# Fitting a nanobody to the charged loops of a CAP-Gly domain

How can a binder grip a surface where opposite charges lie side by side, interspersed with small hydrophobic patches? That was the problem posed by a loop-rich site on a CAP-Gly domain-containing protein from Protostomia. Every structure and every verdict on binding here came from computation, not experiment.

Target sequence: MSGQGSKAGTLKYRGTTEFAPGDWCGVELDEPVGKNDGSVEGVRYFKCEPKFGLFAPAHKLSKSPSSRRPSTMSDPPAAWICP

Starting nanobody: QVQLQESGGGLVQAGGSLRLSCAASGSPVSRYTLGWYRQAPGKQRELVAVISGTNTLYADSVKGRFTISRDNAKNTVYLQMDSLRPEDTAVYYCNADSQVDNGPEYWGQGTQVTVSS

Here is the predicted structure of the unmutated complex.
């Protein structure tokens, strides 16, 4: 059904990973529709409850309208939409 | 390929207990996010309990009554169900899900749990 597109959450990690090359984002989702708890195959990137964590290539994420701001060093985690 | 086989379901009186087992083969359970889901007739399948490492998540309706656990040496996942209620009646499915997007997800065939009043 049409509920399978976007998964909303909070960005918790940005960088490289051990499971795949490239630039990755780790997101703690608002609902338990993810894949992990912030770790993959024993390597911890962030921490959340199981099924709330999801990694996606950084180019696939988009910010929700309520989280778009000029960057500053102290900003709280932004809300993100994952495809 | 991972294969999952549930056992331990059956008929039990309200207030009783059951322990479900899910034997896995083909890969260590430690590589997956493991869980139990259930589906009652006419309802959508719902998450009951999930475990990754030592971290767990439970549906609100089962907190304090159900406990998920894993024995890596036996490659087996368990669901201890206590204080059972008629509304817990469902087919219970074991699930092993990859920890990265687009990886494989595996399901068992299911085991029926029926709680009589």
């Amino acid at each position: 059904m049409s509920g399978q597109g976007s998964k909303a959450g909070t960005l918790k990690y940005r960088g490289t990973t051990e499971f795949a090359p490239g630039d990755w984002c780790g997101v703690e989702l608002d609902e338990p529709v993810g894949k992990n708890d912030g770790s993959v195959e024993g390597v911890r990137y962030f921490k959340c409850e199981p099924k709330f964590g999801l990694f996606a290539p950084a180019h696939k994420l988009s910010k929700s309208p309520s989280s778009r701001r000029p960057s500053t060093m102290s900003d709280p985690p932004a809300a993100w939409i994952c495809p | 390929q991972v294969q999952l086989q549930e056992s331990g379901g059956g008929l039990v009186q309200a207030g009783g207990s059951l322990r479900l087992s899910c034997a896995a083969s083909g890969s260590p359970v430690s590589r997956y996010t493991l869980g139990w889901y259930r589906q009652a007739p006419g309802k959508q399948r719902e998450l009951v309990a999930v475990i990754s490492g030592t971290n767990t998540l439970y549906a609100d309706s089962v907190k304090g009554r159900f406990t998920i656990s894993r024995d890596n040496a036996k490659n087996t996942v368990y669901l201890q169900m206590d204080s059972l209620r008629p509304e817990d009646t469902a087919v219970y499915y074991c699930n092993a899900d990859s920890q990265v997007d687009n990886g494989p997800e595996y399901w068992g065939q299911g085991t029926q749990v029926t709680v009589s009043s």

Numbering is sequential along each chain and follows no antibody scheme. Each step made one or more replacements in the parent, the best nanobody up to that point.

## Across the CDR loops

The first step combined Ser52 to Lys in CDR2 with Ser98 to Tyr and Gln99 to Trp in CDR3. Ser52 had rested against target Asp37 and Pro50, and Ser98 had grazed target Lys35. Gln99 had packed against target Val40 and made backbone-mediated hydrogen bonds with target Asn36 and Glu41. The variant ranked far lower. It could not be placed reliably on the target, and no single replacement could be blamed.

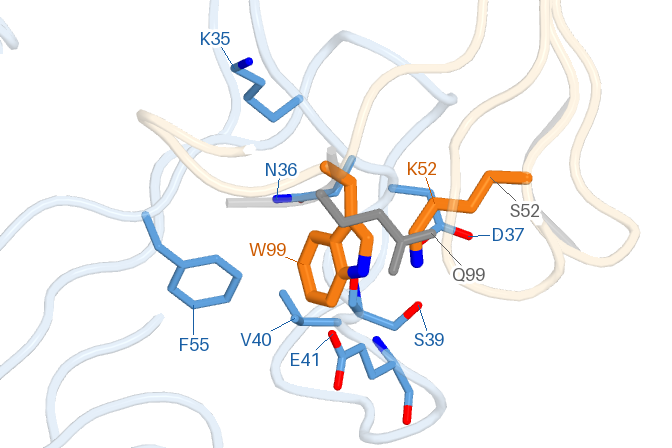
Gln99 to Trp and Ser52 to Lys, overlaid on the parent's pose near target Asp37 and Val40, with old side chains gray, new ones orange and target residues blue. The close-ups each come from a single predicted structure, whose polar contacts are dashed; the description keeps to bonds found in a majority of the models.

In CDR1, Arg31 to Lys altered a residue that formed a salt bridge with target Glu41. The ranking held about level, and the parent was kept. Lysine only brushed Glu41, suggesting that this bridge contributed little.

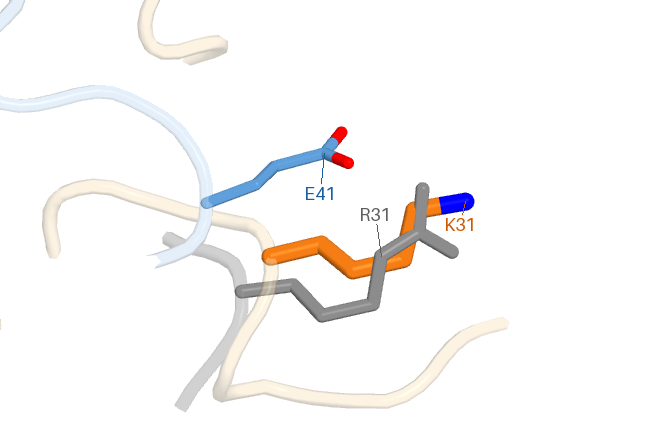
Arg31 to Lys beside target Glu41.

Gln99 to Arg changed only the residue lying against target Asn36, Val40 and Glu41. It came out far behind in the prediction, with no dependable pose. The longer, positively charged side chain may not have fitted where the neutral amide had.

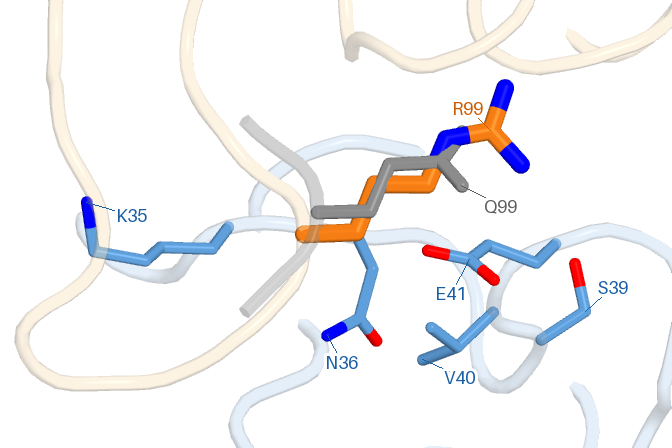
Gln99 to Arg with target Asn36, Val40 and Glu41.

## CDR2 and the target's polar loop

Thr56 to Ile removed a hydroxyl at the fringe of target Glu49 and Pro50. The variant ranked about the same and was not carried forward. Isoleucine merely skimmed Pro50, and new contacts from nanobody Ser52 and Thr54 brought no evident benefit.

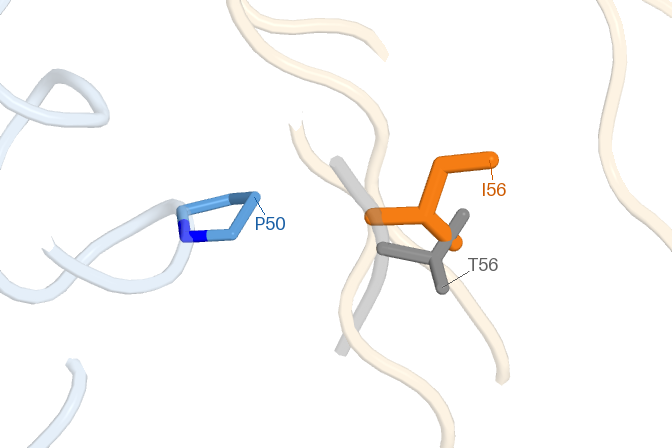
Thr56 to Ile beside target Pro50.

Thr54 to Asp put a negative charge at a position with no lasting target contact. The modelled interface improved, and this design became the parent. Asp54 only lightly touched target Asp37 and Arg44, while nanobody Asp97 and Asp101 lost packing. The contacts did not explain the gain, although longer-range attraction to Arg44 was plausible.

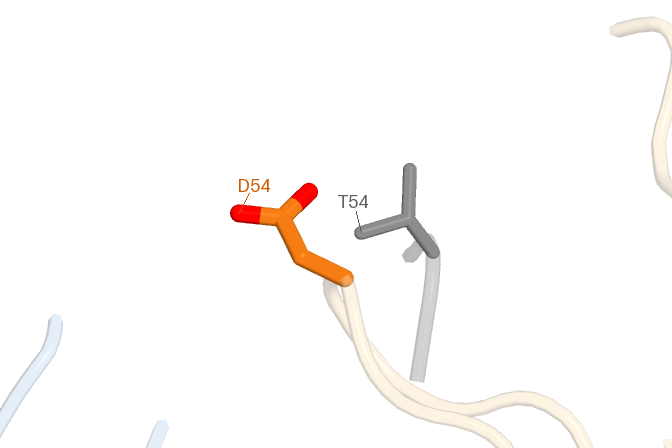
Thr54 to Asp, with no target residue near enough to draw.

The next step joined Arg31 to Lys, Gly53 to Phe and Gln99 to Glu. Arg31 had paired with target Glu41, Gly53 had bordered target Asp37 and Ser39, and Gln99 had hydrogen-bonded to target Asn36 and Glu41. The combination ranked lower. Lys31 made no steady contact, Phe53 leaned on target Gly42, and Glu99 kept the hydrogen bonds. An acid near Glu41 or bulk at position 53 could have been responsible.

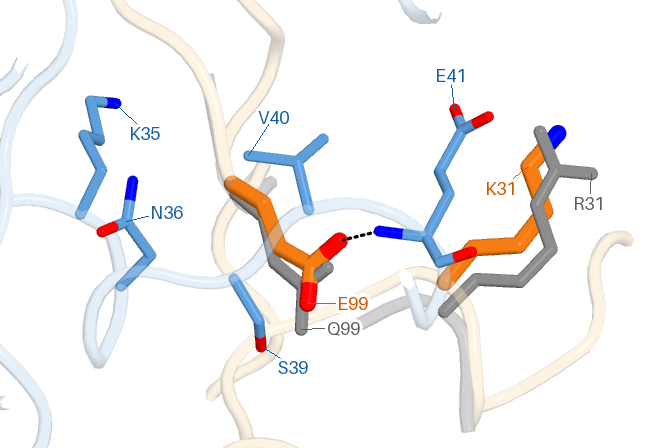
Gln99 to Glu and Arg31 to Lys with target Asn36, Val40 and Glu41.

Asp54 to Tyr exchanged the acid near target Asp37 and Arg44 for an aromatic ring. The modelled interface deteriorated. Tyr54 found no stable partner, and nanobody Ser52 lost a hydrogen bond to the backbone of target Asp37, although Asp97 and Asp101 in CDR3 regained their packing. This was consistent with a preference for negative charge at position 54.

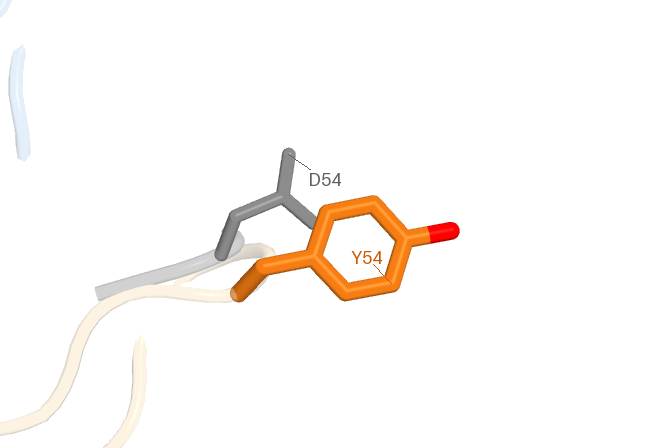
Asp54 to Tyr, with no target residue within drawing range.

## Around the serines of CDR3 and CDR2

Ser98 to Tyr, now alone, enlarged a residue that scarcely reached target Lys35. It came out behind in the prediction. Tyr98 hydrogen-bonded to target Glu41 and its CDR3 neighbours gained packing, but nanobody Leu57 lost contact with target Phe52. The local gains may have come with a shift of the whole nanobody.

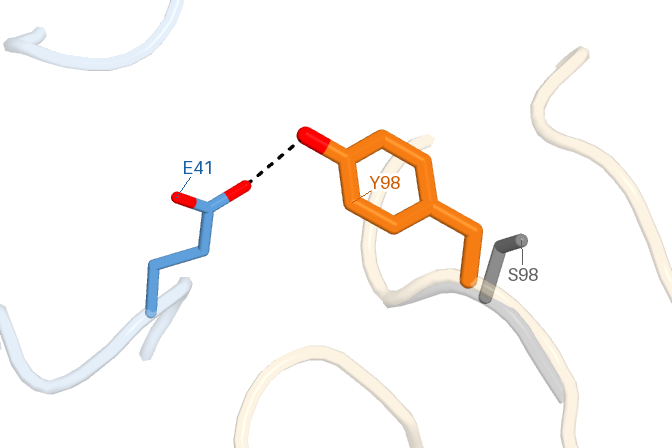
Ser98 to Tyr beside target Glu41.

Ser52 to Lys, Asn55 to Pro and Thr56 to Lys were made together. Ser52 and Asn55 had each hydrogen-bonded to target Asp37 and lain against target Pro50, with Thr56 at the margin. This design ranked far lower and yielded no trustworthy pose. Crowding at position 52 or proline's restricted backbone might have disrupted the loop's fit.

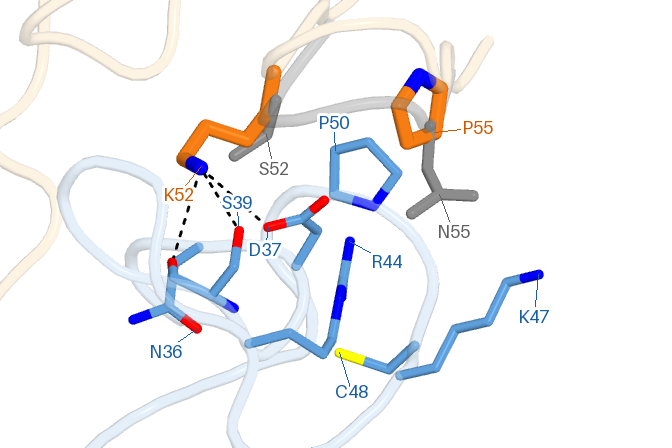
Ser52 to Lys and Asn55 to Pro with target Asp37, Arg44 and Pro50.

## CDR3 and the target's strands

Asp101 to Leu replaced an acid in glancing contact with target Lys35 and Phe55. The variant came out ahead in the prediction and became the parent, now carrying Asp54 and Leu101. Leucine packed against target Leu54, on a strand. That nonpolar surface probably suited a hydrocarbon better than a carboxylate, which is costly to strip of water.

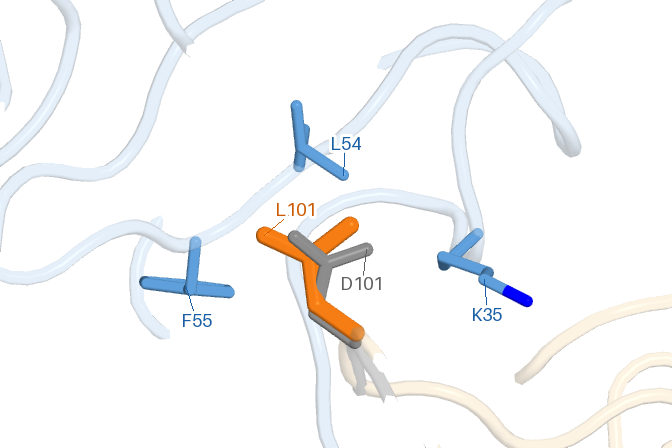
Asp101 to Leu with target Lys35, Leu54 and Phe55.

Ser98 to Glu placed an acid where serine had just reached target Lys35. The modelled interface deteriorated. No salt bridge formed, and although nanobody Val100 gained contact with target Trp24, Leu57 and Leu101 lost their hold on target Phe52 and Leu54, respectively. As with tyrosine, a larger residue here seemed to shift contacts elsewhere.

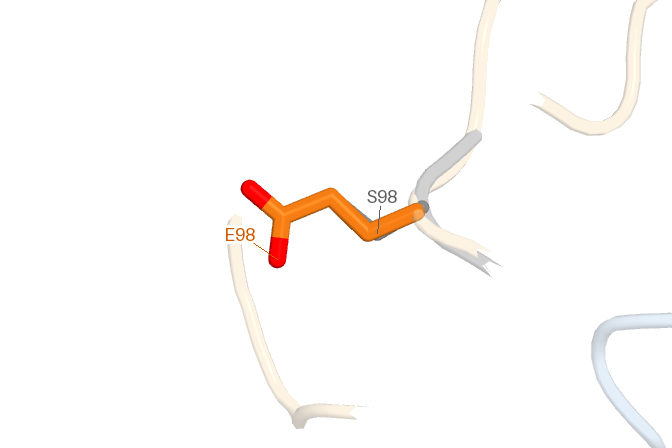
Ser98 to Glu, with no target residue close enough to show.

With Leu101 to Tyr, a ring took the place of the side chain resting on target Leu54. The design ranked lower. Tyr101 spread over target Trp24, Phe55, Ala56 and Pro57 instead, while nanobody Val100 parted from target Val40. Broader contact apparently did not make up for the packing given up.

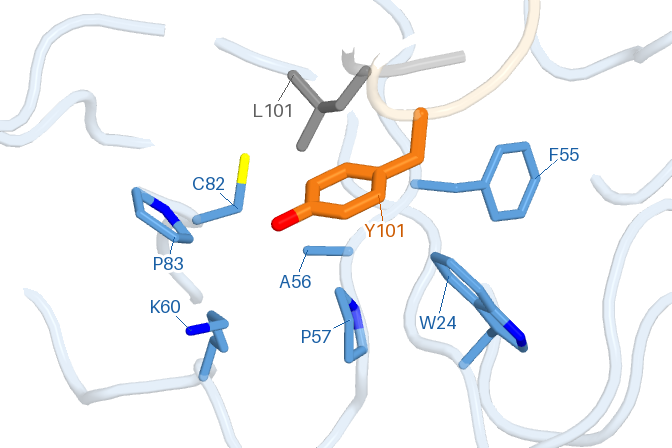
Leu101 to Tyr with target Trp24, Phe55, Ala56 and Pro57.

## The surface around target Asp37 and Pro50

Another step combined Ser52 to Glu, Leu57 to Ile and Leu101 to Met. Ser52 had nestled against target Asn36, Asp37 and Pro50, Leu57 against target Pro50 and Phe52, and Leu101 against target Leu54. The modelled interface deteriorated sharply. Ile57 traded Phe52 for target Glu49, and Met101 moved to target Ala56. Glu52 hydrogen-bonded to the backbone of Asp37 but brought like charges together, a plausible penalty that this step did not isolate.

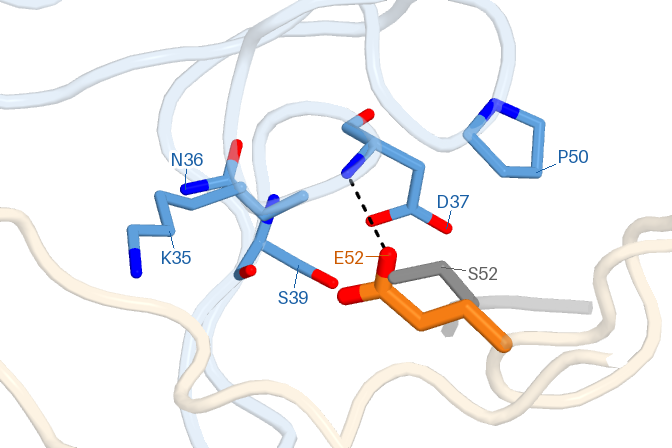
Ser52 to Glu with target Asn36, Asp37 and Pro50.

Ser52 to Arg changed that same neighbour of target Asn36, Asp37 and Pro50 by itself. It came out far behind in the prediction. Arginine touched Asp37 and Pro50 without forming a salt bridge, and nanobody Arg31 lost its bridge to target Glu41. Since variants with either charge had fared badly, size was the likelier constraint.

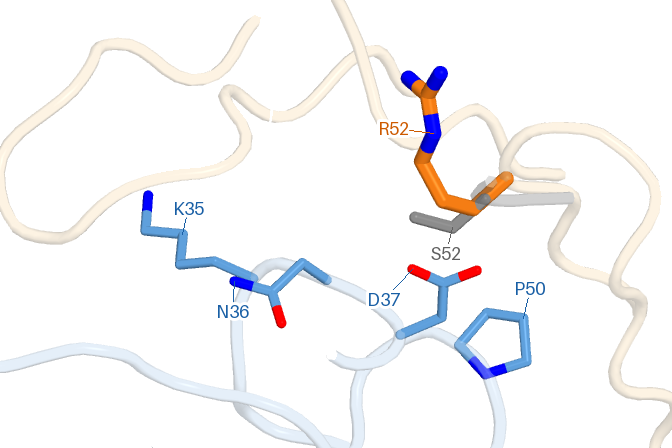
Ser52 to Arg with target Lys35, Asn36, Asp37 and Pro50.

Ser52 to Leu, Gly53 to Leu and Gln99 to Lys altered two residues beside target Asp37 and the glutamine bonded to target Asn36 and Glu41. The result ranked far lower. No reliable pose emerged to show why, though the outcome echoed earlier replacements at positions 52 and 99.

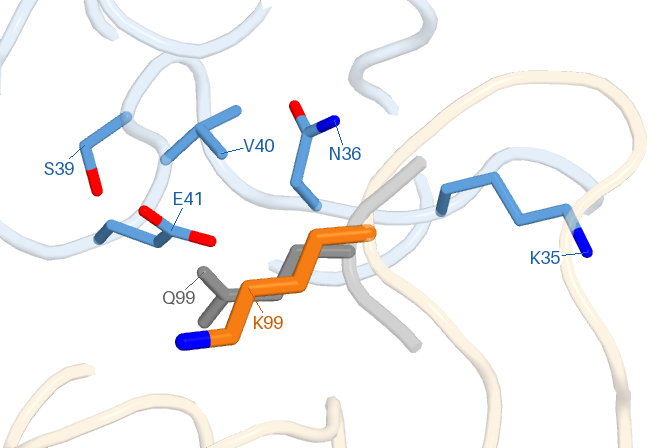
Gln99 to Lys with target Asn36, Val40 and Glu41.

Val50 to Ser and Gly53 to Asn accompanied the reversion of Asp54 to Thr. Val50 had pressed against target Pro50 and Lys51, while the other two lay at the edge of target Asp37. The variant came out behind in the prediction. Ser50 hardly reached its partners, Asn53 stayed peripheral, and nanobody Arg31 and Leu101 lost their bridge and packing, although Thr54 hydrogen-bonded to target Asp37 and Arg44. Reduced nonpolar contact and the missing charge at position 54 may both have counted.

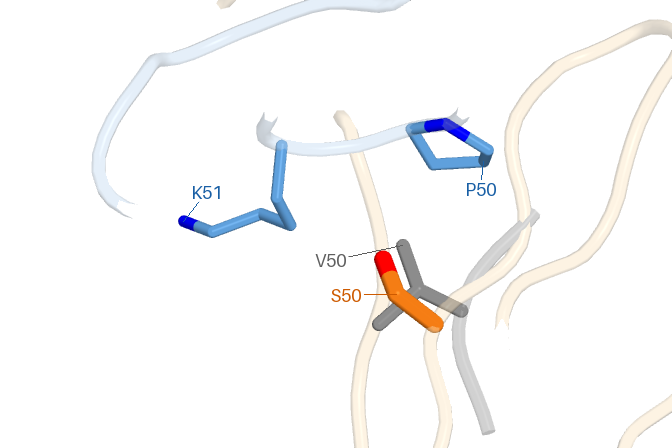
Val50 to Ser with target Pro50 and Lys51.

Arg31 to Leu, Val50 to Ile and Asn55 to Gly followed. Arg31 had bridged to target Glu41, Val50 had covered target Pro50 and Lys51, and Asn55 had hydrogen-bonded to target Asp37. The modelled interface improved, and all three replacements were kept. Leu31 lay against Glu41, Ile50 retained valine's partners, and Gly55 made only faint contacts. Nanobody Asp54 gained a salt bridge with target Arg44, while Ser52 and Leu57 in the same loop lost some packing. Glycine may have let CDR2 settle toward Arg44, and isoleucine may have filled space better, but no replacement could be credited alone.

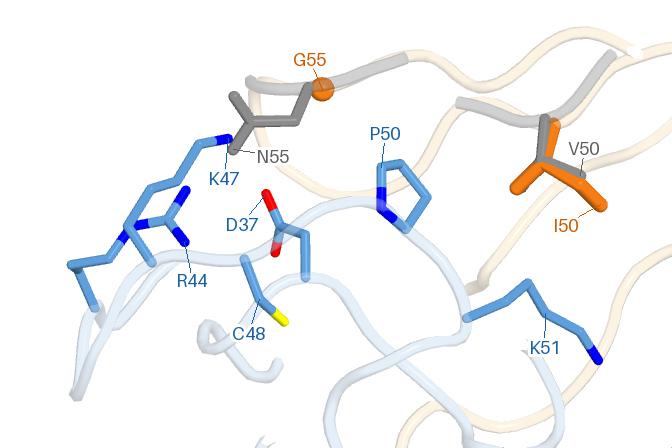
Asn55 to Gly and Val50 to Ile with target Asp37, Arg44, Pro50 and Lys51.

## The whole interface

That design was the best overall. Carrying Leu31, Ile50, Asp54, Gly55 and Leu101, it ranked far higher than the start and had a confidently predicted interface.

Final nanobody: QVQLQESGGGLVQAGGSLRLSCAASGSPVSLYTLGWYRQAPGKQRELVAIISGDGTLYADSVKGRFTISRDNAKNTVYLQMDSLRPEDTAVYYCNADSQVLNGPEYWGQGTQVTVSS

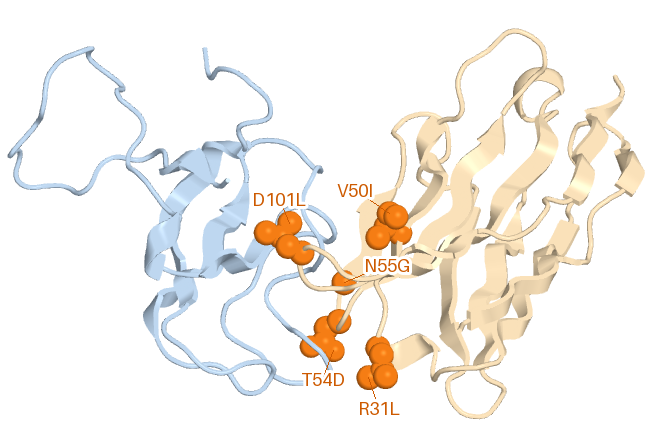
The final complex, with the target pale blue, the nanobody pale orange and side chains that differ from the start as orange spheres.

The predictions favored a polar centre flanked by moderately sized hydrophobic groups. At the centre, the nanobody did best with small Ser52 beside target Pro50 and neutral Gln99 bonded to target Asn36 and Glu41. Nanobody Thr33 and Asp97 engaged target Lys35 and Lys51, but were never varied.

On the flanks, the favored design had aliphatic side chains at positions 50 and 57 against target Pro50, Val100 against target Phe19 and Val40, and Leu101 against target Leu54. An acid at position 54 suited target Arg44 despite the nearby target Asp37. Leu31, Ile50 and Gly55 were supported only as a set.

The predictions argued against enlarging nanobody Ser52 or Ser98, placing bulky or positive residues at 99, and using tyrosine at 54 or 101. An extra contact or a nearby opposite charge was not enough by itself to improve the modelled interface.